A tryptophan sits in a loop of our target, a DUF5666 domain-containing protein from the Rhizobium/Agrobacterium group, offering its broad ring to a binding site built of strands and loops. Facing it is a helical minibinder of 79 residues. All the structures and binding outcomes here come from computation, and none has been measured.

The target sequence: MRIYLKTILSSLALAAIVGVSAPHDANAADRIRVHGTVENLDGDTLKIKDSDGRDIVVKIASGLKVLGVKNASAADIKAGDFVGIGSQPAAGGINSAVQVVIFPASMKGTGEGDRPWNVRPNGSMTNAAVANAVKDVNGQTVTLAYKGGERKVSIPDGTKIVALTPATREDLKPGAAVSAQGVDSGDQTLAADRLAVGLDGATPPM

The starting binder: STLAEDLVEGFKDPENFFLAFQLFLFIVHSMDDDDLFDEVLKALKKEKKKDPENKDILQDAIEVVEELKKEFEEKKKEQ

Computed backbone of the complex, before any changes:
């Protein structure tokens, strides 16, 4: 069981409790998050069922952008891709990947660089183009190119990898996992301003 | 909790910090959601006061998010 799923479910319950507004920061204080599965989409009305079996009505405006999430594997990473890689030191002097995100091509260059992240001892976050990917017995070694340098990172088989992509309303199919945020309109109805959907059986991480 | 609060909790978690950060970048860039920068900064600053054990990690995150916000604003002016 992925730790994200348990964390997401706990946060959903807390978000429902905290949804009572105070008027000093209306957008942040009035908004709630819900997680569930799609039952149907009819026009601008998305009906979902949360983990407690409650029916939640989510109103989505025609211009609302939808975040798509797919699960991926090390073999999906190719030269030319733009990726984010979280890594830490490993034996042999090359960092080993903890998690990988594959971004759509439209995000090439976004947040580009190699940054320390002290949450893990000597951890690094690297957003970069893949200059080279070399298969090995238990995964891949990639060369990441960014402004100011290059870095090699080992990506073992089984590394947690997701691809992030813009999605559309057609992806809001019955059974798809969703995460929505917006203004609580009462009566288990939400006016959404943020919406994510899992593609091909994936679950949005947040 | 809000998305910004959940992202900040992720930033503190060694198992989730990376995915939380990359999801944040995707949302602000590809979803054109400039408001999330300020929501995350507000949540980070609030959490830093409440969680002194993690103050250095949270301060580092504040500085990275501020730097990225500045870069995004500069790129928008060039367009």
């Amino acid at each position: 069981m992925r730790i994200y799923l348990k964390t997401i479910l706990s946060s959903l319950a807390l978000a429902a409790i905290v949804g009572v507004s105070a008027p000093h920061d209306a957008n942040a204080a009035d908004r709630i998050r819900v997680h569930g599965t799609v039952e149907n989409l009819d026009g601008d009305t998305l009906k979902i069922k949360d983990s407690d079996g409650r029916d939640i009505v989510v109103k989505i405006a025609s211009g609302l952008k939808v975040l798509g999430v797919k699960n991926a594997s090390a073999a999906d990473i190719k030269a030319g891709d733009f990726v984010g890689i979280g890594s830490q030191p490993a034996a042999g002097g090359i960092n080993s990947a903890v998690q990988v995100v594959i971004f759509p091509a439209s995000m090439k260059g976004t947040g580009e660089g190699d940054r320390p992240w002290n949450v893990r001892p000597n951890g690094s976050m690297t957003n970069a183009a893949v200059a080279n990917a070399v298969k090995d017995v238990n995964g891949q070694t990639v060369t990441l190119a960014y402004k100011g340098g290059e870095r090699k990172v080992s990506i073992p088989d089984g590394t947690k990898i997701v691809a992030l992509t813009p999605a559309t309303r057609e992806d809001l199919k019955p059974g798809a996992a969703v995460s929505a945020q917006g203004v609580d309109s009462g009566d288990q109805t939400l006016a959404a301003d943020r919406l994510a959907v899992g593609l091909d059986g994936a679950t949005p991480p947040m | 909790s809000t998305l910004a609060e959940d992202l900040v909790e992720g930033f503190k978690d060694p198992e989730n910090f990376f995915l939380a950060f990359q999801l944040f970048l995707f949302i602000v860039h590809s979803m054109d959601d400039d408001d999330l920068f300020d929501e995350v900064l507000k949540a980070l600053k609030k959490e830093k006061k409440k969680d002194p054990e993690n103050k250095d990690i949270l301060q580092d995150a504040i500085e990275v998010v501020e730097e990225l916000k500045k870069e995004f604003e500069e790129k928008k002016k060039e367009q």

That tryptophan is the target's Trp117, and the binder meets it with Phe17 and Phe21 of helix 2, which runs across the site. Each mutant is made from the running best and compared with it, beginning with this design.

Does F26L/E39D improve binding over the running best? No, predicted binding is on a par. In helix 2, leucine keeps the phenylalanine's contacts with target Phe103, Met107 and Leu164 but gives up others, including Leu67. In helix 3, the shorter Asp39 loses the salt bridges to target Arg31 and Arg194. The binder shifts and its Leu3 gains a backbone hydrogen bond to target Arg31, which may compensate.

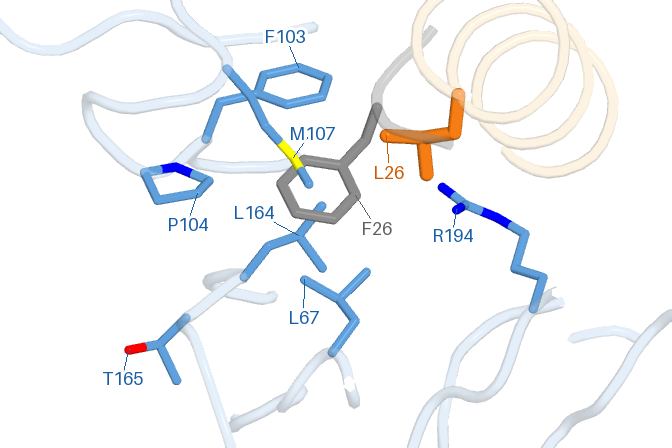
F26L, with the old side chain gray, the new one orange, and target residues including Phe103, Met107 and Leu164 blue. Here and below, any dashes link polar atoms that lie close in one sampled model; some don't hold up in repeat predictions, and the text doesn't count them.

Is F18I/Q22R a gain or a loss for binding? A large loss, by prediction. In helix 2, Phe18 lies over the target strands around Gly84, Gly86 and Val101, while Gln22 hydrogen-bonds to target Asn127. The mutant cannot be placed reliably. Glycines leave room for a flat ring that isoleucine may fill poorly, and arginine may bury a charge, but we cannot separate these effects.

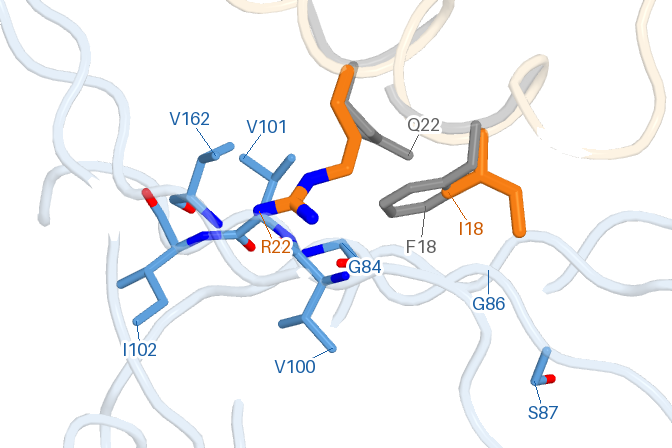
F18I/Q22R laid onto the earlier pose, near target Gly84, Gly86 and Val101.

What does E15W/Q22W do to complex formation? It is predicted to be strongly disfavoured. The binder's Glu15 ordinarily forms a salt bridge with target Arg120, which tryptophan cannot do, and its Gln22 fits against target Val101 and Phe103, where a double ring may be too large. With no dependable pose for the mutant, crowding remains an inference.

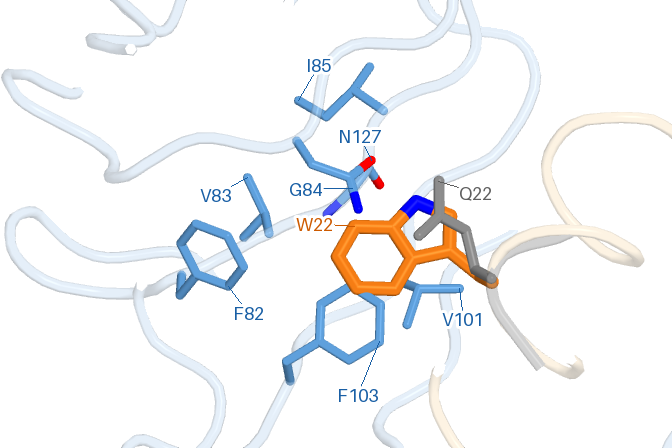
Q22W laid onto the earlier pose, beside target Val101, Phe103 and Asn127.

Is Q22M/K42N the better binder? No, it is predicted worse. Methionine still rests on target Val101 and Phe103 and also reaches Met125, but the hydrogen bond to Asn127 is gone. Binder position 42, in helix 3, has no lasting contact either way, so the missing polar bond is the likelier cause.

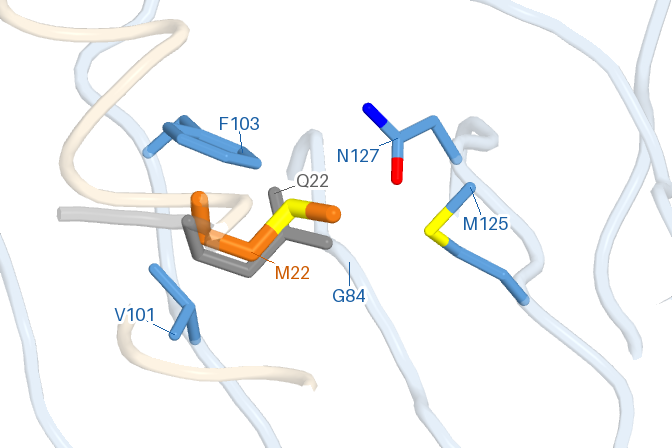
Q22M among target Val101, Phe103, Met125 and Asn127.

Compared with the running best, does F72Y/K75T bind more tightly? No, the two are predicted to be level. In helix 4, Phe72 touches target Thr110 and tyrosine does not, while position 75 stays free of the target. The bond from binder His29 to target Thr110 also goes, suggesting that these edge contacts are dispensable.

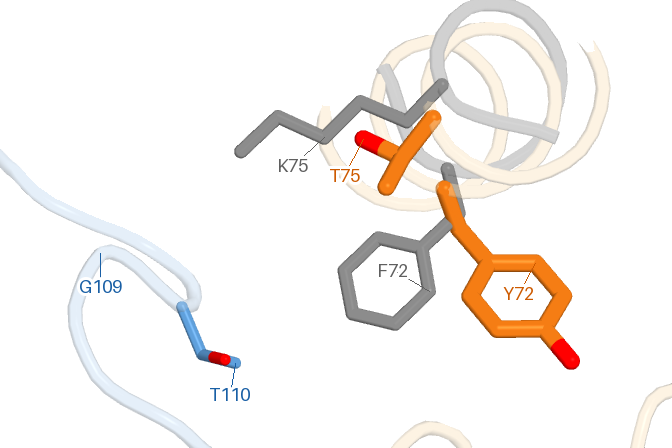
F72Y/K75T with target Gly109 and Thr110.

Would you call F11G/F72Q a gain or a loss? The prediction is a loss. Phe11, in helix 1, only grazes target Trp117 and Val119, and glycine makes no stable contact. Binder Gln72 lets go of target Thr110, though tyrosine does so without penalty. The pose shifts and other helix 1 contacts disappear. Perhaps removing these rings loosens the binder's own fold, especially as glycine suits helices poorly.

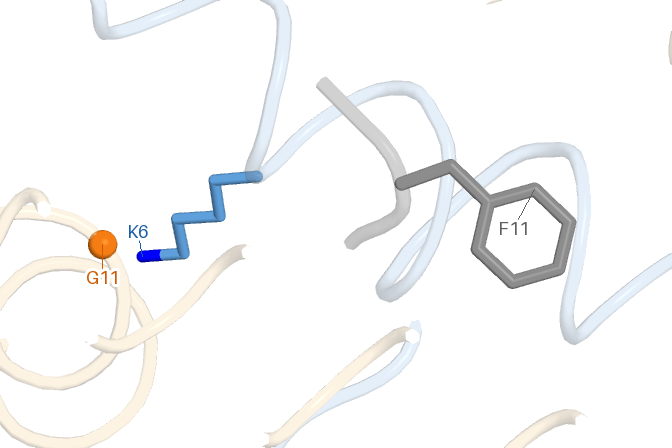
F11G near target Lys6, with the old binder laid onto the new pose.

How should D60L/A61L affect complex formation? The model disfavours it. In helix 4, Asp60 hydrogen-bonds to target Asn118, whereas leucine merely brushes that residue and Pro116. Binder position 61 has no steady partner on the target before or after. Distant contacts with target Arg33, Gln181 and Met206 also go, so the added bulk may disturb how the helices sit.

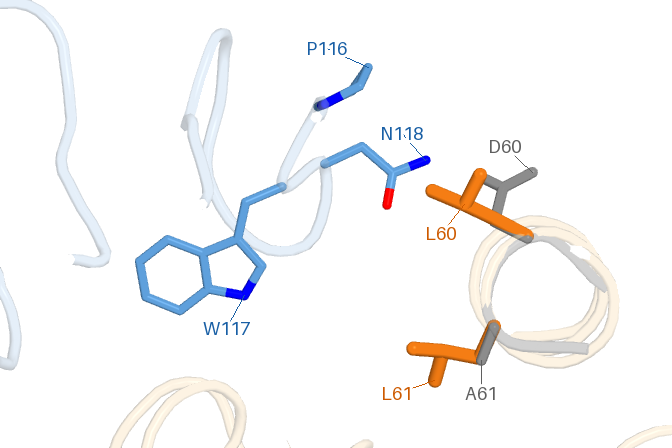
D60L/A61L beside target Pro116, Trp117 and Asn118.

Does L3F/L19A make the better binder? No, it is predicted comparable. In helix 1, Phe3 leans on target Gln181, replacing leucine's contact with Arg33 and its backbone bond to Gln181. In helix 2, Ala19 loses target Pro205 and the backbone bond to Gln99. New contacts elsewhere, such as binder Met31 against target Arg194, may balance the losses.

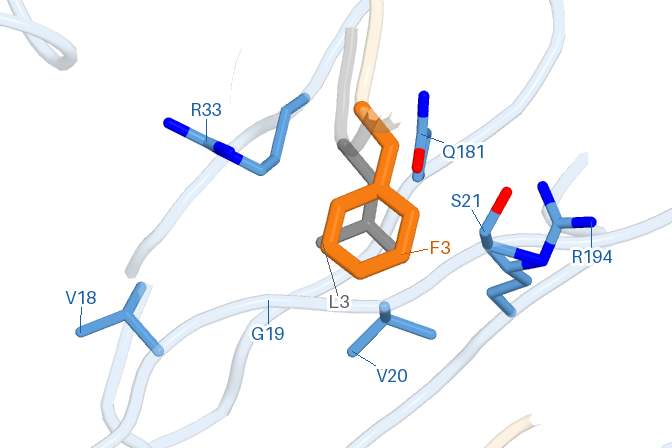
L3F with target residues including Arg33, Gln181 and Arg194.

Is binding improved by F26L/I57Q? No, it is predicted to decline. Binder Leu26 again covers less of the target's hydrophobic patch, and the pose moves. In helix 4, Gln57 still meets target Val119, but sets a polar group where isoleucine offers hydrocarbon. Since F26L is tolerated alongside E39D, suspicion falls on I57Q, though it is not tested alone.

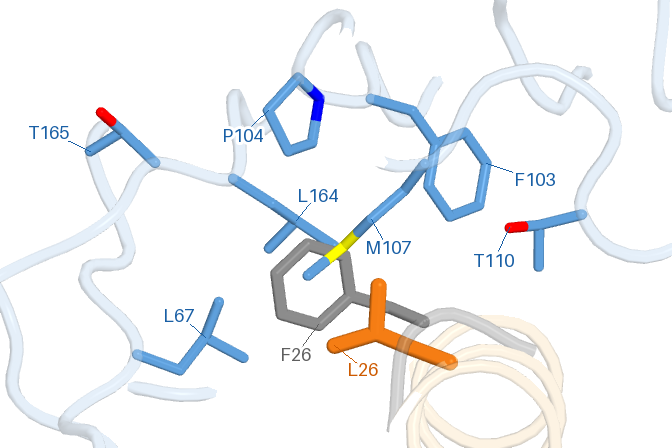
F26L against target Leu67, Phe103, Met107 and Leu164.

Gain or loss for D35T/K42R? Seemingly neither, as the prediction is a wash. Both positions lie in helix 3. Residue 35 skims target Arg194 as either aspartate or threonine, and residue 42 stays out of the interface, so there is little here to disturb.

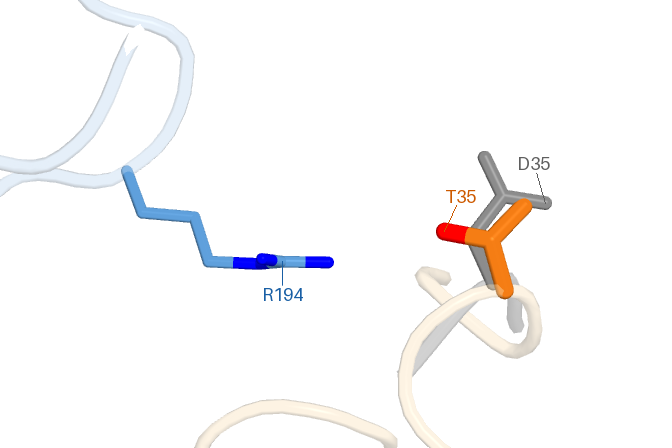
D35T beside target Arg194.

What do you expect of D6A/L7N? Complex formation is predicted to be heavily disfavoured. Helix 1 loses Asp6's salt bridge to target Arg33 and Leu7's contact with target Met206, and the binder shifts. Yet F26L/E39D sheds those same contacts harmlessly, so they do not explain the result. Asparagine, polar and a poor helix former, may unsettle the binder where leucine supports it.

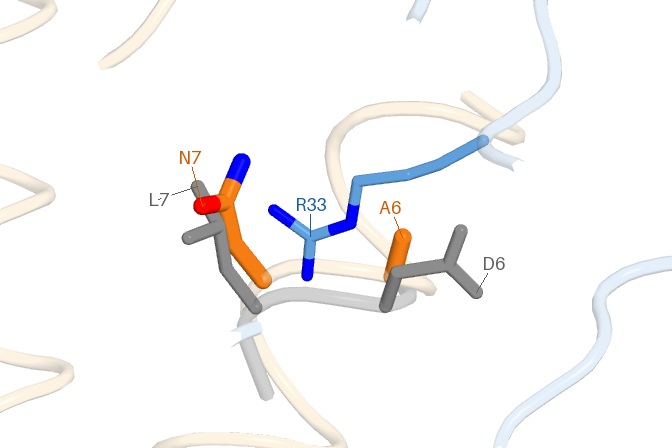
D6A/L7N near target Arg33, with the old binder laid onto the new pose.

Is S1I/Q22Y the stronger binder? No, it is predicted far worse, with no trustworthy pose. Ser1, at the binder's tip, hardly reaches target Arg33, which makes position 22 the likelier culprit. Like arginine and tryptophan, tyrosine may be too big for the space by target Val101, Phe103 and Asn127.

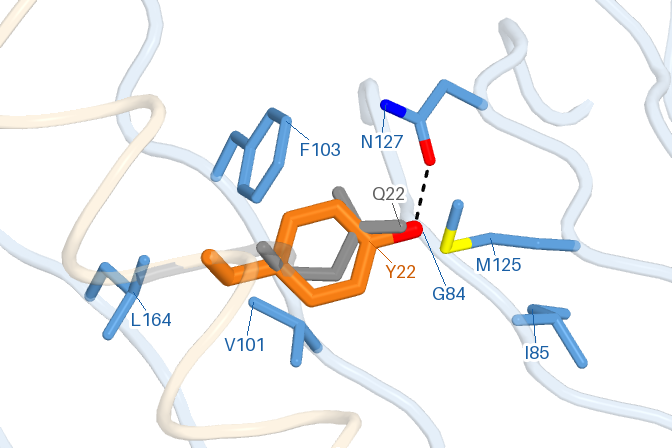
Q22Y among target Val101, Phe103, Met125 and Asn127.

Does I27Q/D60N improve on the running best? Yes, predicted binding improves. In helix 2, Ile27 rests on target Leu67, while glutamine only grazes Leu67 and Arg194. In helix 4, Asn60 drops the bond to target Asn118. These local losses do not explain a gain, but elsewhere binder Asp32 finds a salt bridge to target Lys65, and binder Leu3 and Met31 meet target Arg194 and Pro166, respectively. Neither mutation can claim the credit alone, and both carry forward in the new running best.

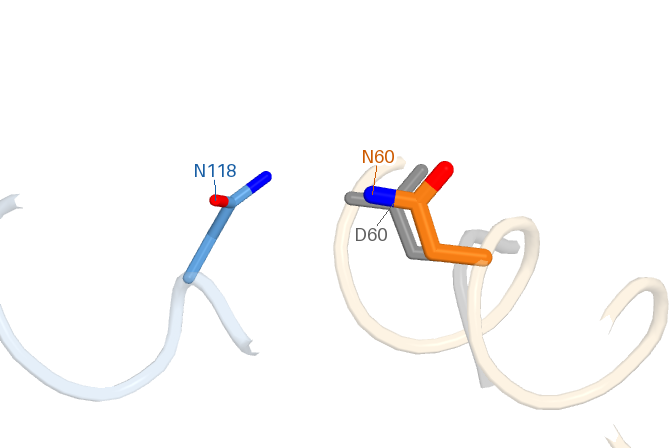
D60N beside target Asn118.

In your view, is L25I/L68I a gain or a loss? It is computed to be neither. Position 25, in helix 2, stays in glancing contact with target Met107 and Thr110, as position 68, in helix 4, does with target Gly111 and Arg115. Exchanging similar side chains at such loose contacts appears to matter little.

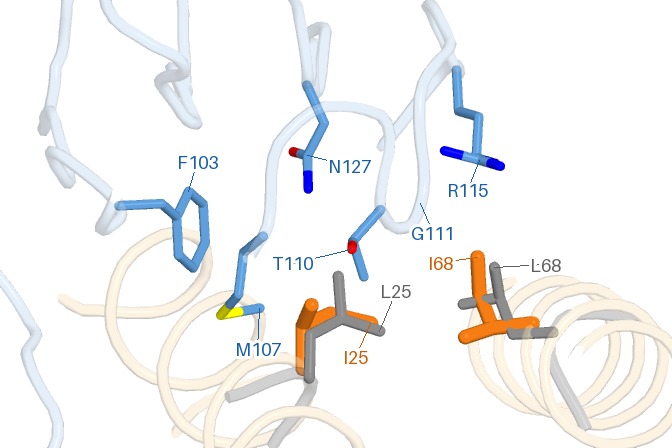
L25I/L68I near target Met107, Thr110, Gly111 and Arg115.

What happens to complex formation with F21I/E67D? It is predicted to be favoured. In helix 2, the smaller Ile21 keeps target Met125 but releases Trp117, and in the shifted pose binder Phe18 takes up contact with that tryptophan. In helix 4, Asp67 forms a salt bridge with target Arg115, which glutamate scarcely touches. The repacking, the charge pair or both may be responsible, and this mutant becomes the running best.

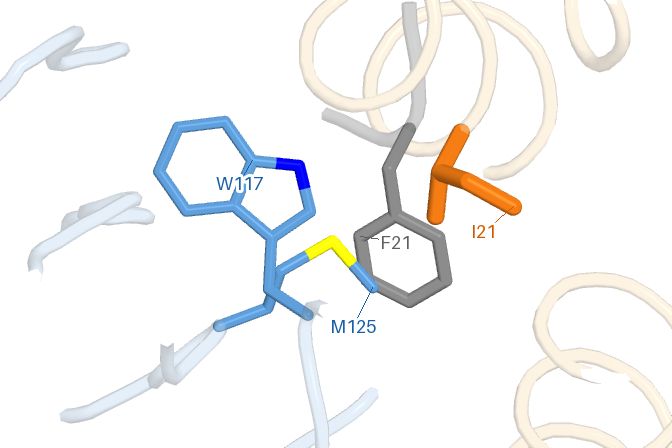
F21I with target Trp117 and Met125.

Is D6S/N16D the better binder here? No, the prediction is comparable. Binder Asp6 now has a salt bridge to target Arg31 and a hydrogen bond to Gln181, and serine forfeits both. In helix 2, Asp16 touches target Met206, where asparagine has no stable contact. Either this compensates or the charge at binder position 6 matters little.

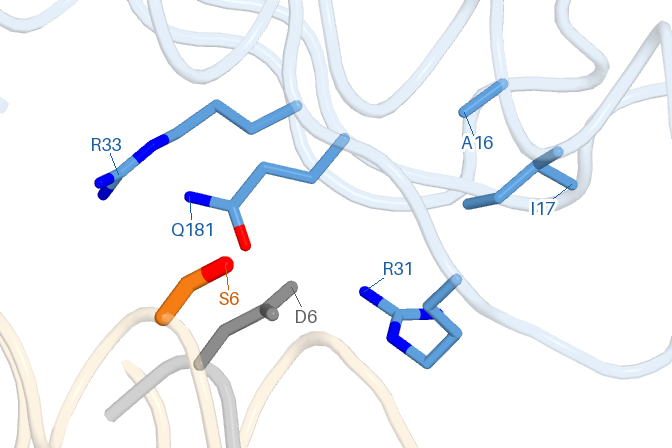
D6S near target Arg31, Arg33 and Gln181.

Does T2R/L23R improve binding? No, modelled binding declines. Near the binder's tip, Thr2 only brushes target Arg31, whereas arginine makes salt bridges with target Asp30 and Asp184. In helix 2, however, Leu23's contact with target Leu164 gives way to an arginine close to target Arg33, and the pose shifts. Repulsion and lost hydrophobic packing may outweigh both the salt bridges and a new bond to the backbone of target Pro205.

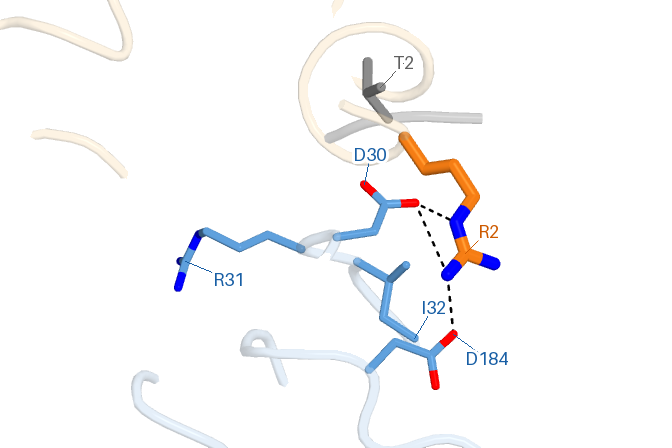
T2R near target Asp30, Arg31, Ile32 and Asp184, with the old binder laid onto the new pose.

The best design overall carries F21I/I27Q/D60N/E67D. It is predicted to bind far better than the start, and its interface is modelled with confidence.

Its sequence: STLAEDLVEGFKDPENFFLAIQLFLFQVHSMDDDDLFDEVLKALKKEKKKDPENKDILQNAIEVVEDLKKEFEEKKKEQ

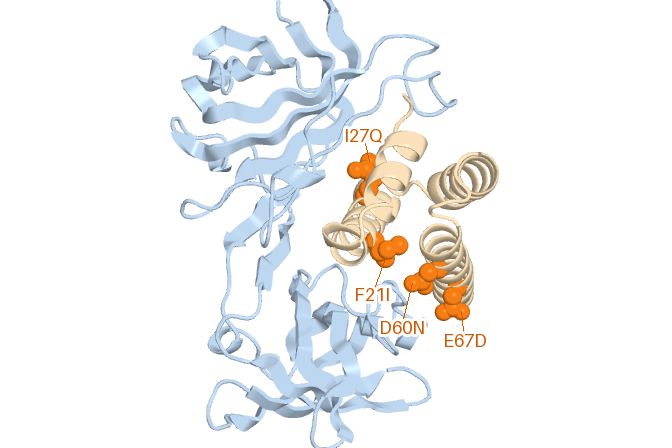
The whole final complex, with the target pale blue, the binder pale orange and the side chains of F21I/I27Q/D60N/E67D as orange spheres.

So what does this target want? The predictions favour a helix that lays hydrophobic side chains across its strands. Binder Phe18 covers target Gly84 and Gly86 and joins binder Phe17 against target Trp117, while binder Ile21 meets target Met125. Binder Leu23 and Phe26 occupy the patch around target Leu164, though leucine can serve at 26. Amid these, the predictions favour glutamine at binder position 22, bonded to target Asn127: every mutant replacing it fares worse, although each has a second mutation.

Around that core, the favoured design is more polar. Binder Gln27 lies against target Arg194, binder Asp67 pairs with target Arg115, and in the final pose binder Asn60 bonds to the backbone of target Pro116 and Asn118. The predictions argue against bulky or purely hydrophobic residues at binder position 22, a positive charge at 23, paired leucines at 60 and 61, and stripping the hydrophobic side chains from 7, 11 or 57, with each warning inferred from mutations made in pairs.